# Reshaping a nanobody against a helical face of FliT

The surface covered by this nanobody is a helical patch of FliT, a flagellar protein from Methylobacter, where nonpolar side chains lie among charged ones. Binding was never measured: all structures and outcomes here are computed predictions.

Target sequence: MSLSIQQNKLAEIIDFTDKMLGYANAGDWESVDALQRIRDGVITDLFSDSVIVEADFLAEQIRHILKVDKEIMALGWLYRNDLQEQLRKIQQGKSAVKAYSAL

Starting nanobody: QVQLVESGGGSVQPGESLRLSCQASGRISDFPVMAWYRQAPGKQRELVARILSTRPISYGDSAWGRFTISRDNTRNTVYLQMTSLNVEDTAVYYCNGVRADDPDPGRVEEYWGRGTQVTVSS

In silico complex, binder last:
Amino acid sequence: MSLSIQQNKLAEIIDFTDKMLGYANAGDWESVDALQRIRDGVITDLFSDSVIVEADFLAEQIRHILKVDKEIMALGWLYRNDLQEQLRKIQQGKSAVKAYSAL
Amino acid sequence: QVQLVESGGGSVQPGESLRLSCQASGRISDFPVMAWYRQAPGKQRELVARILSTRPISYGDSAWGRFTISRDNTRNTVYLQMTSLNVEDTAVYYCNGVRADDPDPGRVEEYWGRGTQVTVSS
Repeated sequence: MSLSIQQNKLAEIIDFTDKMLGYANAGDWESVDALQRIRDGVITDLFSDSVIVEADFLAEQIRHILKVDKEIMALGWLYRNDLQEQLRKIQQGKSAVKAYSAL
Repeated sequence: QVQLVESGGGSVQPGESLRLSCQASGRISDFPVMAWYRQAPGKQRELVARILSTRPISYGDSAWGRFTISRDNTRNTVYLQMTSLNVEDTAVYYCNGVRADDPDPGRVEEYWGRGTQVTVSS
């Protein structure tokens, strides 16, 4: 794998990472999941051969990816927590209706 | 254990501005997500603005175009600049942060401040 091909794959990985954050921030978790699968494929392809990209540059890009992935994870936790709270409120409403109906 | 402490609330007239501050007892660089929420009497808590460590800003519908969130990692402070305030902005404003030590989902911790009152009235 040539240096220019590796640089293009790394740029694709960064682009997918940034787009995943945009979708996560917009609450579109289906798109996040879809892009993650594509990005994982490109990551696998890049590291399937000896990486000859300059080490400091590669490390900087990896730090960016990991930092953004941490943000996506935190947004995902907030989303799931909010869904659990909404489900509790729905179950409370169902319990009240059931109790009323049973009278 | 991180504490979030809001300040800068108060009473103002319609059309005026306020800047809220949220001071963290720890490093906010450890918080990939920080936000301002608000809760008016008798209403559910709603998102006002969210800021990420690498990227901008989500705003709630009520805040769009009037409020600006920012962060200063050196001072461990998140700000909410509010302009063109109206009576519907009267609420308790809460600072919120999500701390992540590791990509492990079991290590995410959510923190809330105690809130600061903003009152917009004649």

Numbering is sequential along each chain, without an antibody scheme. All substitutions are in the binder's loops, CDR1 to CDR3. Each round modifies the reference, the best design so far, and only improvements are carried forward. Because substitutions come in groups, their individual roles can only be inferred.

## Round 1

The substitutions are P to E at position 32 (CDR1), D to G at 104 and V to D at 108 (both CDR3). P32 rests on target K70, E71 and A74, V108 touches target W77, and D104 has no steady partner. With these changes, the binder is predicted to bind far less avidly. No reliable pose emerges; carboxylates probably sit poorly beside E71 and an aromatic ring.

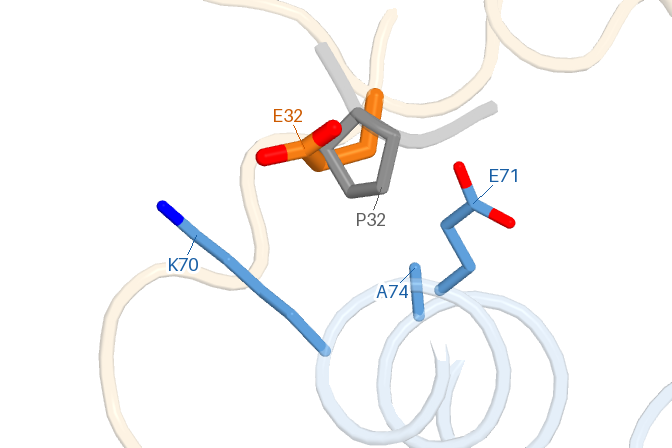
P to E at position 32 near target K70, E71 and A74, with the old side chain gray, the new orange and target residues blue. Each close-up shows one of several predicted models, with close polar atoms joined by dashes; a bond that most other predictions lack is treated as absent in the text.

## Round 2

CDR2 receives R to G at position 50, L to V at 52 and R to S at 55. R50 touches target L75, L52 touches L21 and L75, and R55 meets L21 and forms a salt bridge with D18. Taken together, these appear to strongly disfavor predicted binding. Placement becomes uncertain, perhaps because three shorter residues leave the target leucines uncovered.

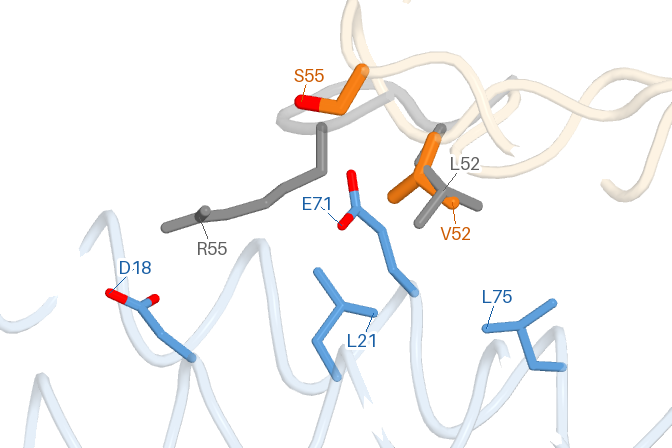
L to V at 52 and R to S at 55, overlaid on the earlier pose, with target D18, L21, E71 and L75.

## Round 3

This round makes R to Q at position 50 and L to P at 52, both against target L75, and P to R at 103, which lacks a steady contact. Computationally, the variant binds much less favorably than the reference. It has no dependable pose; proline, lacking a backbone NH, may distort CDR2.

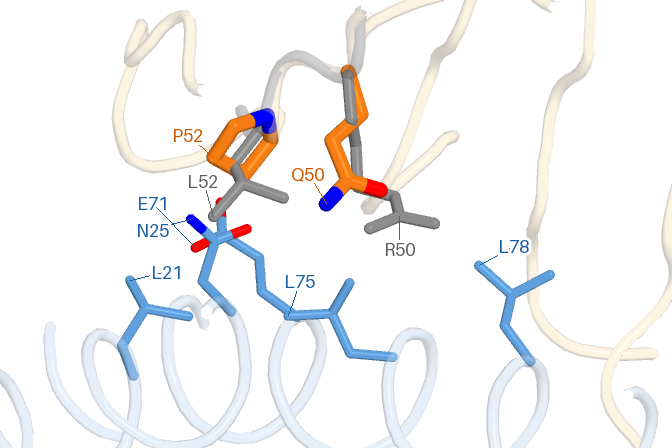
R to Q at 50 and L to P at 52, overlaid on the earlier pose, near target L21, N25 and L75.

## Round 4

S to R at position 58 replaces a hydrogen-bond partner of target N25, and V to I at 108 alters the residue on target W77. If both are applied, binding is predicted to rise, and this becomes the reference. R58 only grazes N25, but I108 reaches M73 as well as W77, suggesting that its extra carbon is useful. Elsewhere, binder Q44 bonds to target K89 and I57 meets N25, while T54 loses its bonds to E71 and L52 leaves L75.

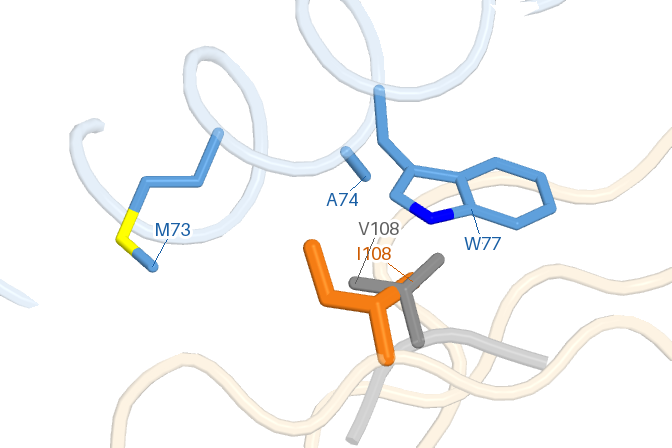
V to I at 108 beside target M73, A74 and W77.

## Round 5

P to M at position 32 accompanies T to N at 54. P32 lies on target K70, E71 and A74, and T54 on K67. When target binding is modelled, the variant is far weaker than the reference. No convincing pose results; methionine may be too long for this close approach to the helix.

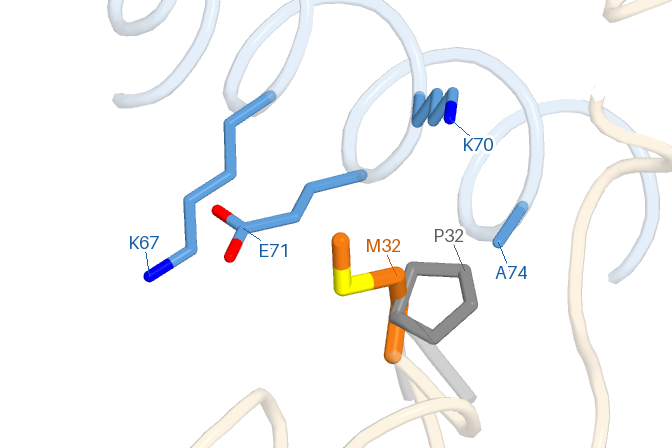
P to M at 32 beside target K67, K70, E71 and A74.

## Round 6

R to V at position 50 replaces a residue skimming target L75 and L78, and I to W at 108 one covering M73 and W77. With this pair, predicted binding is much less avid. V50 meets L78 and W108 spans K70, M73, A74 and W77, but the binder shifts, losing the Q44 bond to target K89 and the S53 backbone bond to E71. The bulky ring may gain its contacts at their expense.

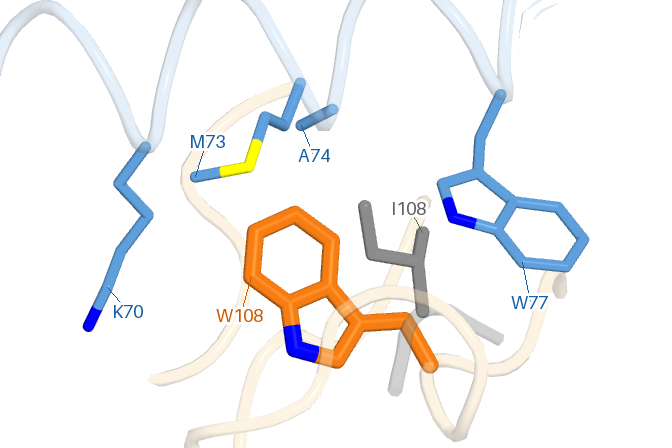
I to W at 108, the old binder overlaid on the new pose, with target K70, M73, A74 and W77.

## Round 7

The substitutions are V to A at position 33, L to M at 52 and S to Y at 53. V33 touches target A74 and L75, L52 touches L21 and E71, and S53 hydrogen-bonds to E71. Together they appear, in the prediction, to disfavor binding heavily. The pose is unresolved; tyrosine probably cannot reproduce serine's short-range bonding.

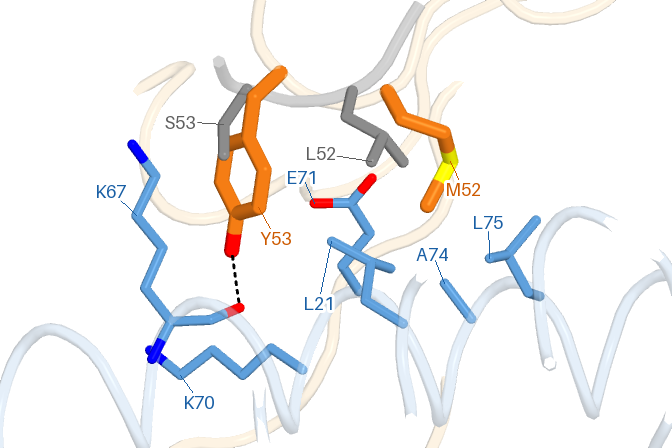
S to Y at 53 and L to M at 52 near target L21, K67, E71 and L75.

## Round 8

S to R at position 53 changes a hydrogen-bond partner of target E71, and I to N at 108 the residue covering M73 and W77. Computationally, this binder compares very unfavorably with the reference and finds no trustworthy placement. Arginine complements E71 in charge but may not fit, while asparagine offers W77 little nonpolar surface.

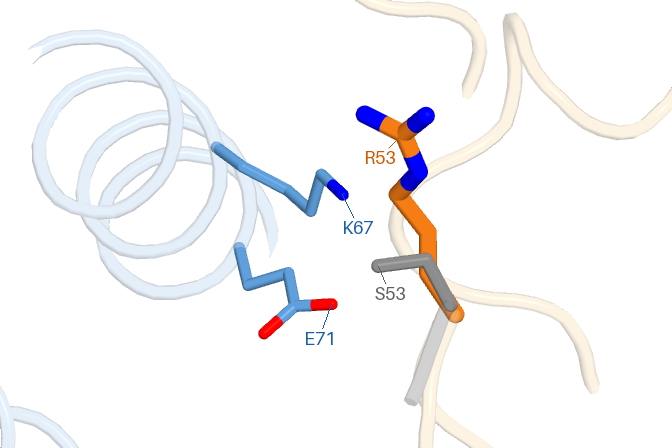
S to R at 53 beside target K67 and E71.

## Round 9

P to A at position 32 joins A to V at 100 and E to S at 109. Only P32 has steady contacts, with target K70, E71 and A74. If these are applied, binding is expected to go up, and all three are kept. A32 retains K70 and E71, S109 stays free, and V100 now covers K70, M73 and A74. This added packing plausibly outweighs the loss of binder I57's contact with N25 and I108's with M73.

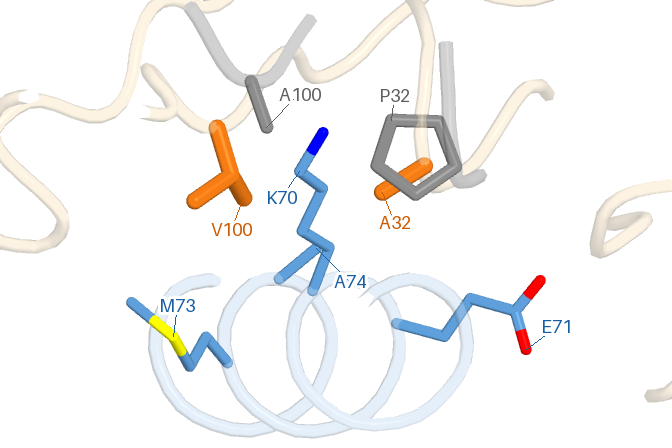
P to A at 32 and A to V at 100 against target K70, E71, M73 and A74.

## Round 10

T to S at position 54 alters a currently unengaged residue, and V to A at 100 trims the one on target K70, M73 and A74. When the variant is assessed, its predicted binding is weaker than that of the reference. S54 gains a backbone hydrogen bond to E71, but A100 reaches only K70, so lost packing is the likelier cause.

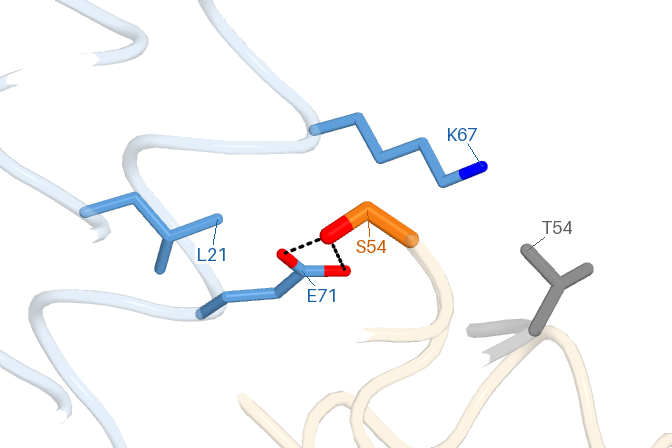
T to S at 54, the old binder overlaid on the new pose, with target L21, K67 and E71.

## Round 11

L to R at position 52 acts against target L21 and E71, and I to T at 108 against W77. With both, the binder is predicted to bind less avidly. Those contacts persist and R52 adds a salt bridge to E71, yet binder S53 loses its hydrogen bond there. Arginine may compete with serine, and threonine provides less nonpolar cover.

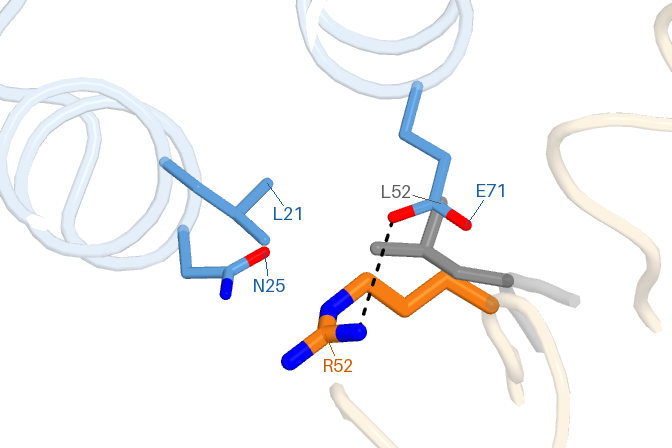
L to R at 52 beside target L21, N25 and E71.

## Round 12

The round combines R to K at position 50, S to D at 53 and V to L at 100. The original residues respectively touch target L75, bond to E71, and cover K70, M73 and A74. Jointly, the changes appear very unfavorable to modelled binding. No firm pose remains; aspartate would be expected to repel E71, and leucine may crowd the helix.

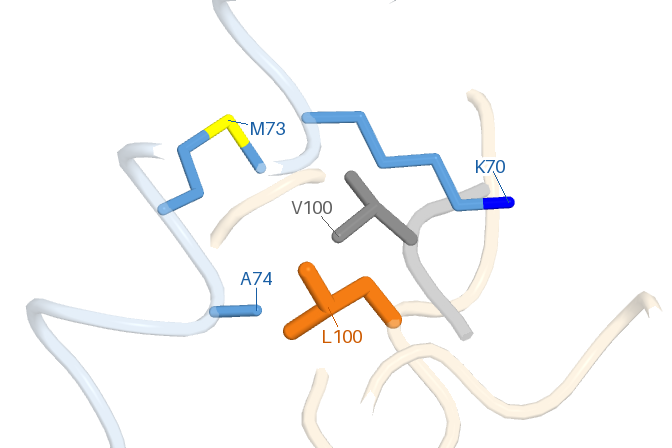
V to L at 100 near target K70, M73 and A74.

## Round 13

R to K at position 58 comes with P to L at 105. R58 has no steady partner, while P105 touches target M73. Computationally, this binder compares favorably with the reference and replaces it. Neither new residue holds a steady contact and binder V100 loses A74, so the contacts do not explain the gain.

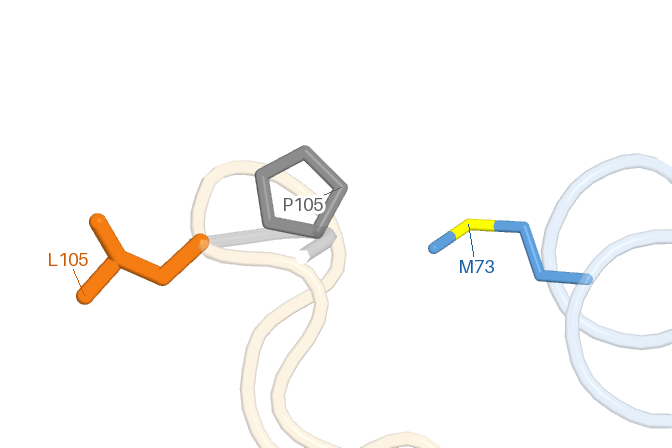
P to L at 105 near target M73.

## Round 14

L to M at position 52 changes the residue on target L21 and E71, and E to D at 110 shortens one on W77. If both are applied, predicted binding goes down. All those contacts survive and M52 adds L75, leaving the cause unclear, though methionine's flexibility may carry a cost.

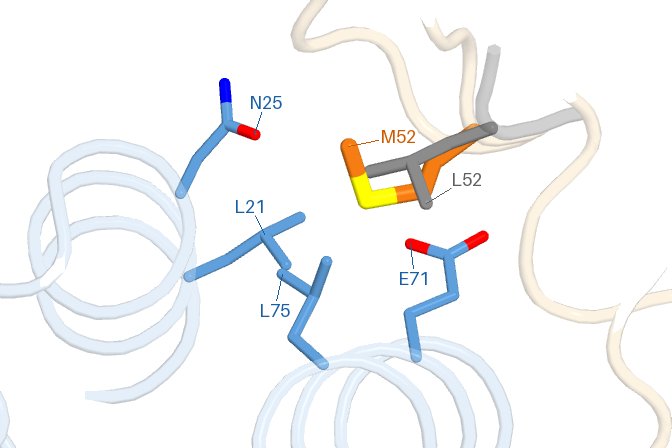
L to M at 52 among target L21, N25, E71 and L75.

## Round 15

V to L at position 33 enlarges a residue on target L75 and L78, and E to K at 110 reverses a charge beside W77. In the modelled comparison, the variant binds far less strongly than the reference. Its placement is unreliable, possibly through crowding at 33 or the altered charge.

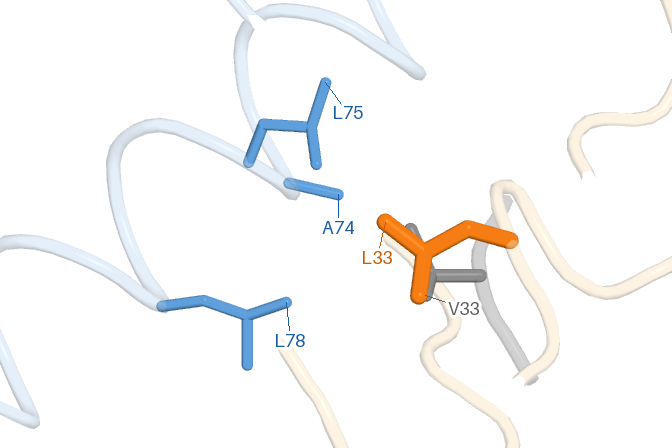
V to L at 33 beside target A74, L75 and L78.

## Round 16

The substitutions are L to F at position 52, V to A at 100 and E to Q at 110. L52 touches target L21 and E71, V100 touches K70 and M73, and E110 touches W77. With all three, expected binding is far less avid. No credible pose appears; the ring may crowd CDR2 while alanine weakens CDR3 packing.

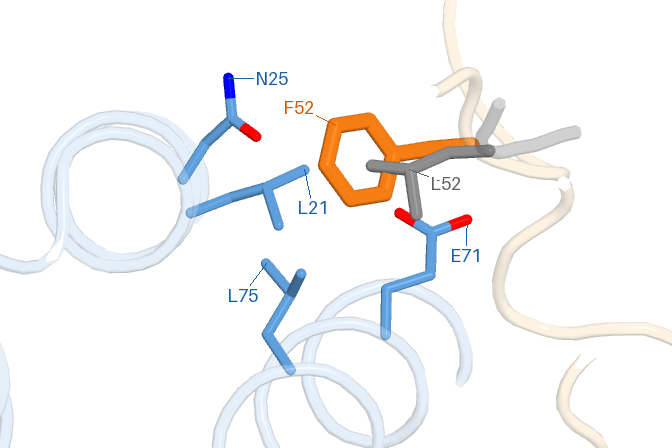
L to F at 52 among target L21, N25, E71 and L75.

## Round 17

L to F at position 52, on target L21 and E71, is paired with S to R at 53, which bonds to K67 and E71. As a pair, they appear to disfavor predicted binding sharply. The pose is indeterminate, consistent with little room for large side chains near E71.

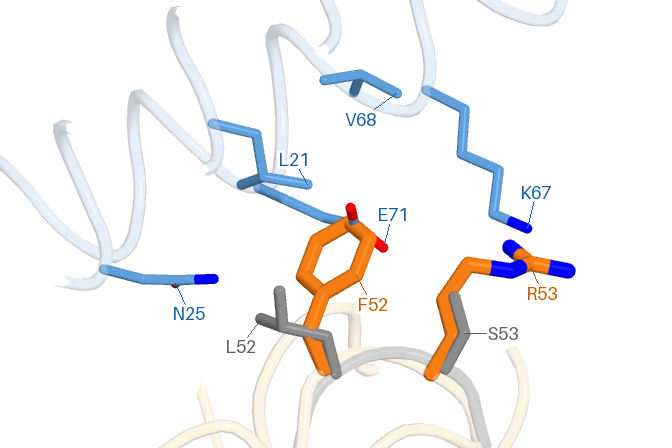
L to F at 52 and S to R at 53, overlaid on the earlier pose, near target L21, K67 and E71.

## Round 18

CDR2 receives T to S at position 54, R to G at 55 and I to T at 57. Only I57 has steady contacts, with target N25 and L75. Computationally, the variant compares favorably and becomes the reference. S54 hydrogen-bonds to E71, T57 makes a backbone bond to N25, and binder R50 now bonds to N25 and touches L75. G55 makes no steady contact but may let the loop settle into this network.

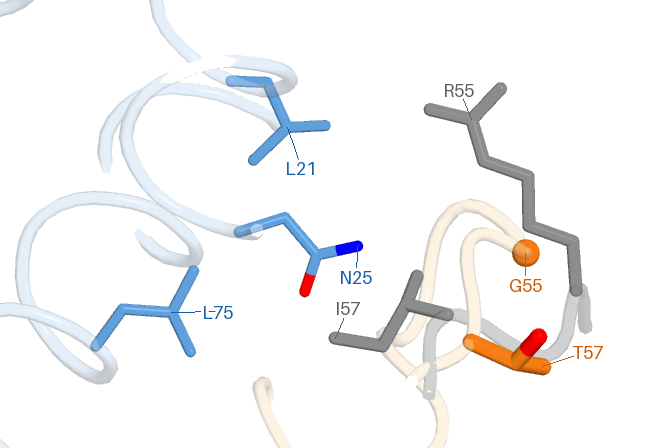
I to T at 57 and R to G at 55 near target L21, N25 and L75.

## Round 19

L to Y at position 52 replaces the residue on target L21, E71 and L75, and T to S at 57 the one bonded to N25. If both are applied, binding is predicted to fall steeply. Y52 keeps its neighbors, and it and binder K58 bond to N25, but R50 and S57 no longer do. Tyrosine may displace a better arrangement.

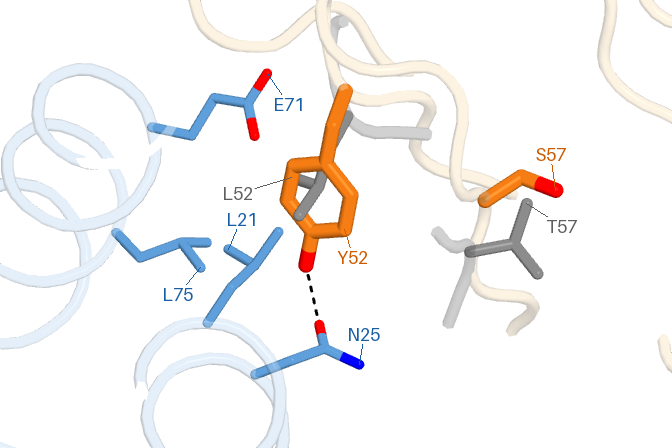
L to Y at 52 and T to S at 57 near target L21, N25, E71 and L75.

## What the predictions favor

The best design is that of round 18, which also carries the substitutions of rounds 4, 9 and 13. It has a confidently modelled interface and is predicted to bind far better than the starting nanobody.

Final sequence: QVQLVESGGGSVQPGESLRLSCQASGRISDFAVMAWYRQAPGKQRELVARILSSGPTKYGDSAWGRFTISRDNTRNTVYLQMTSLNVEDTAVYYCNGVRVDDPDLGRISEYWGRGTQVTVSS

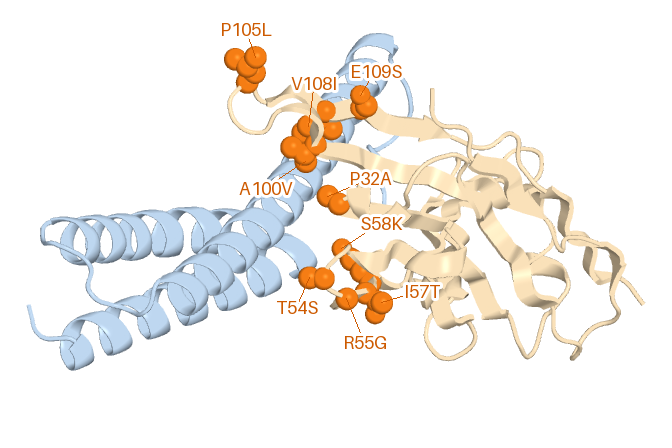
The final complex, with the target pale blue, the binder pale orange and side chains differing from the start as orange spheres.

On the polar side, the predictions favor small hydroxyl residues, binder S53 and S54, bonding to target E71, with R50 and T57 engaging target N25 and framework Q44 reaching K89. Binder L52 covers target L21 and L75 between these CDR2 anchors, and no variant replacing it improves.

The target's stretch from K70 to L78 appears to suit modest nonpolar side chains: binder A32, V33, V98, V100, P103 and I108, with E110 also lying against W77. The predictions argue against aromatic residues at 52 or 108, large or acidic ones at 32 or 53, polar ones at 108, and shrinking V100, although each was tested only alongside other changes.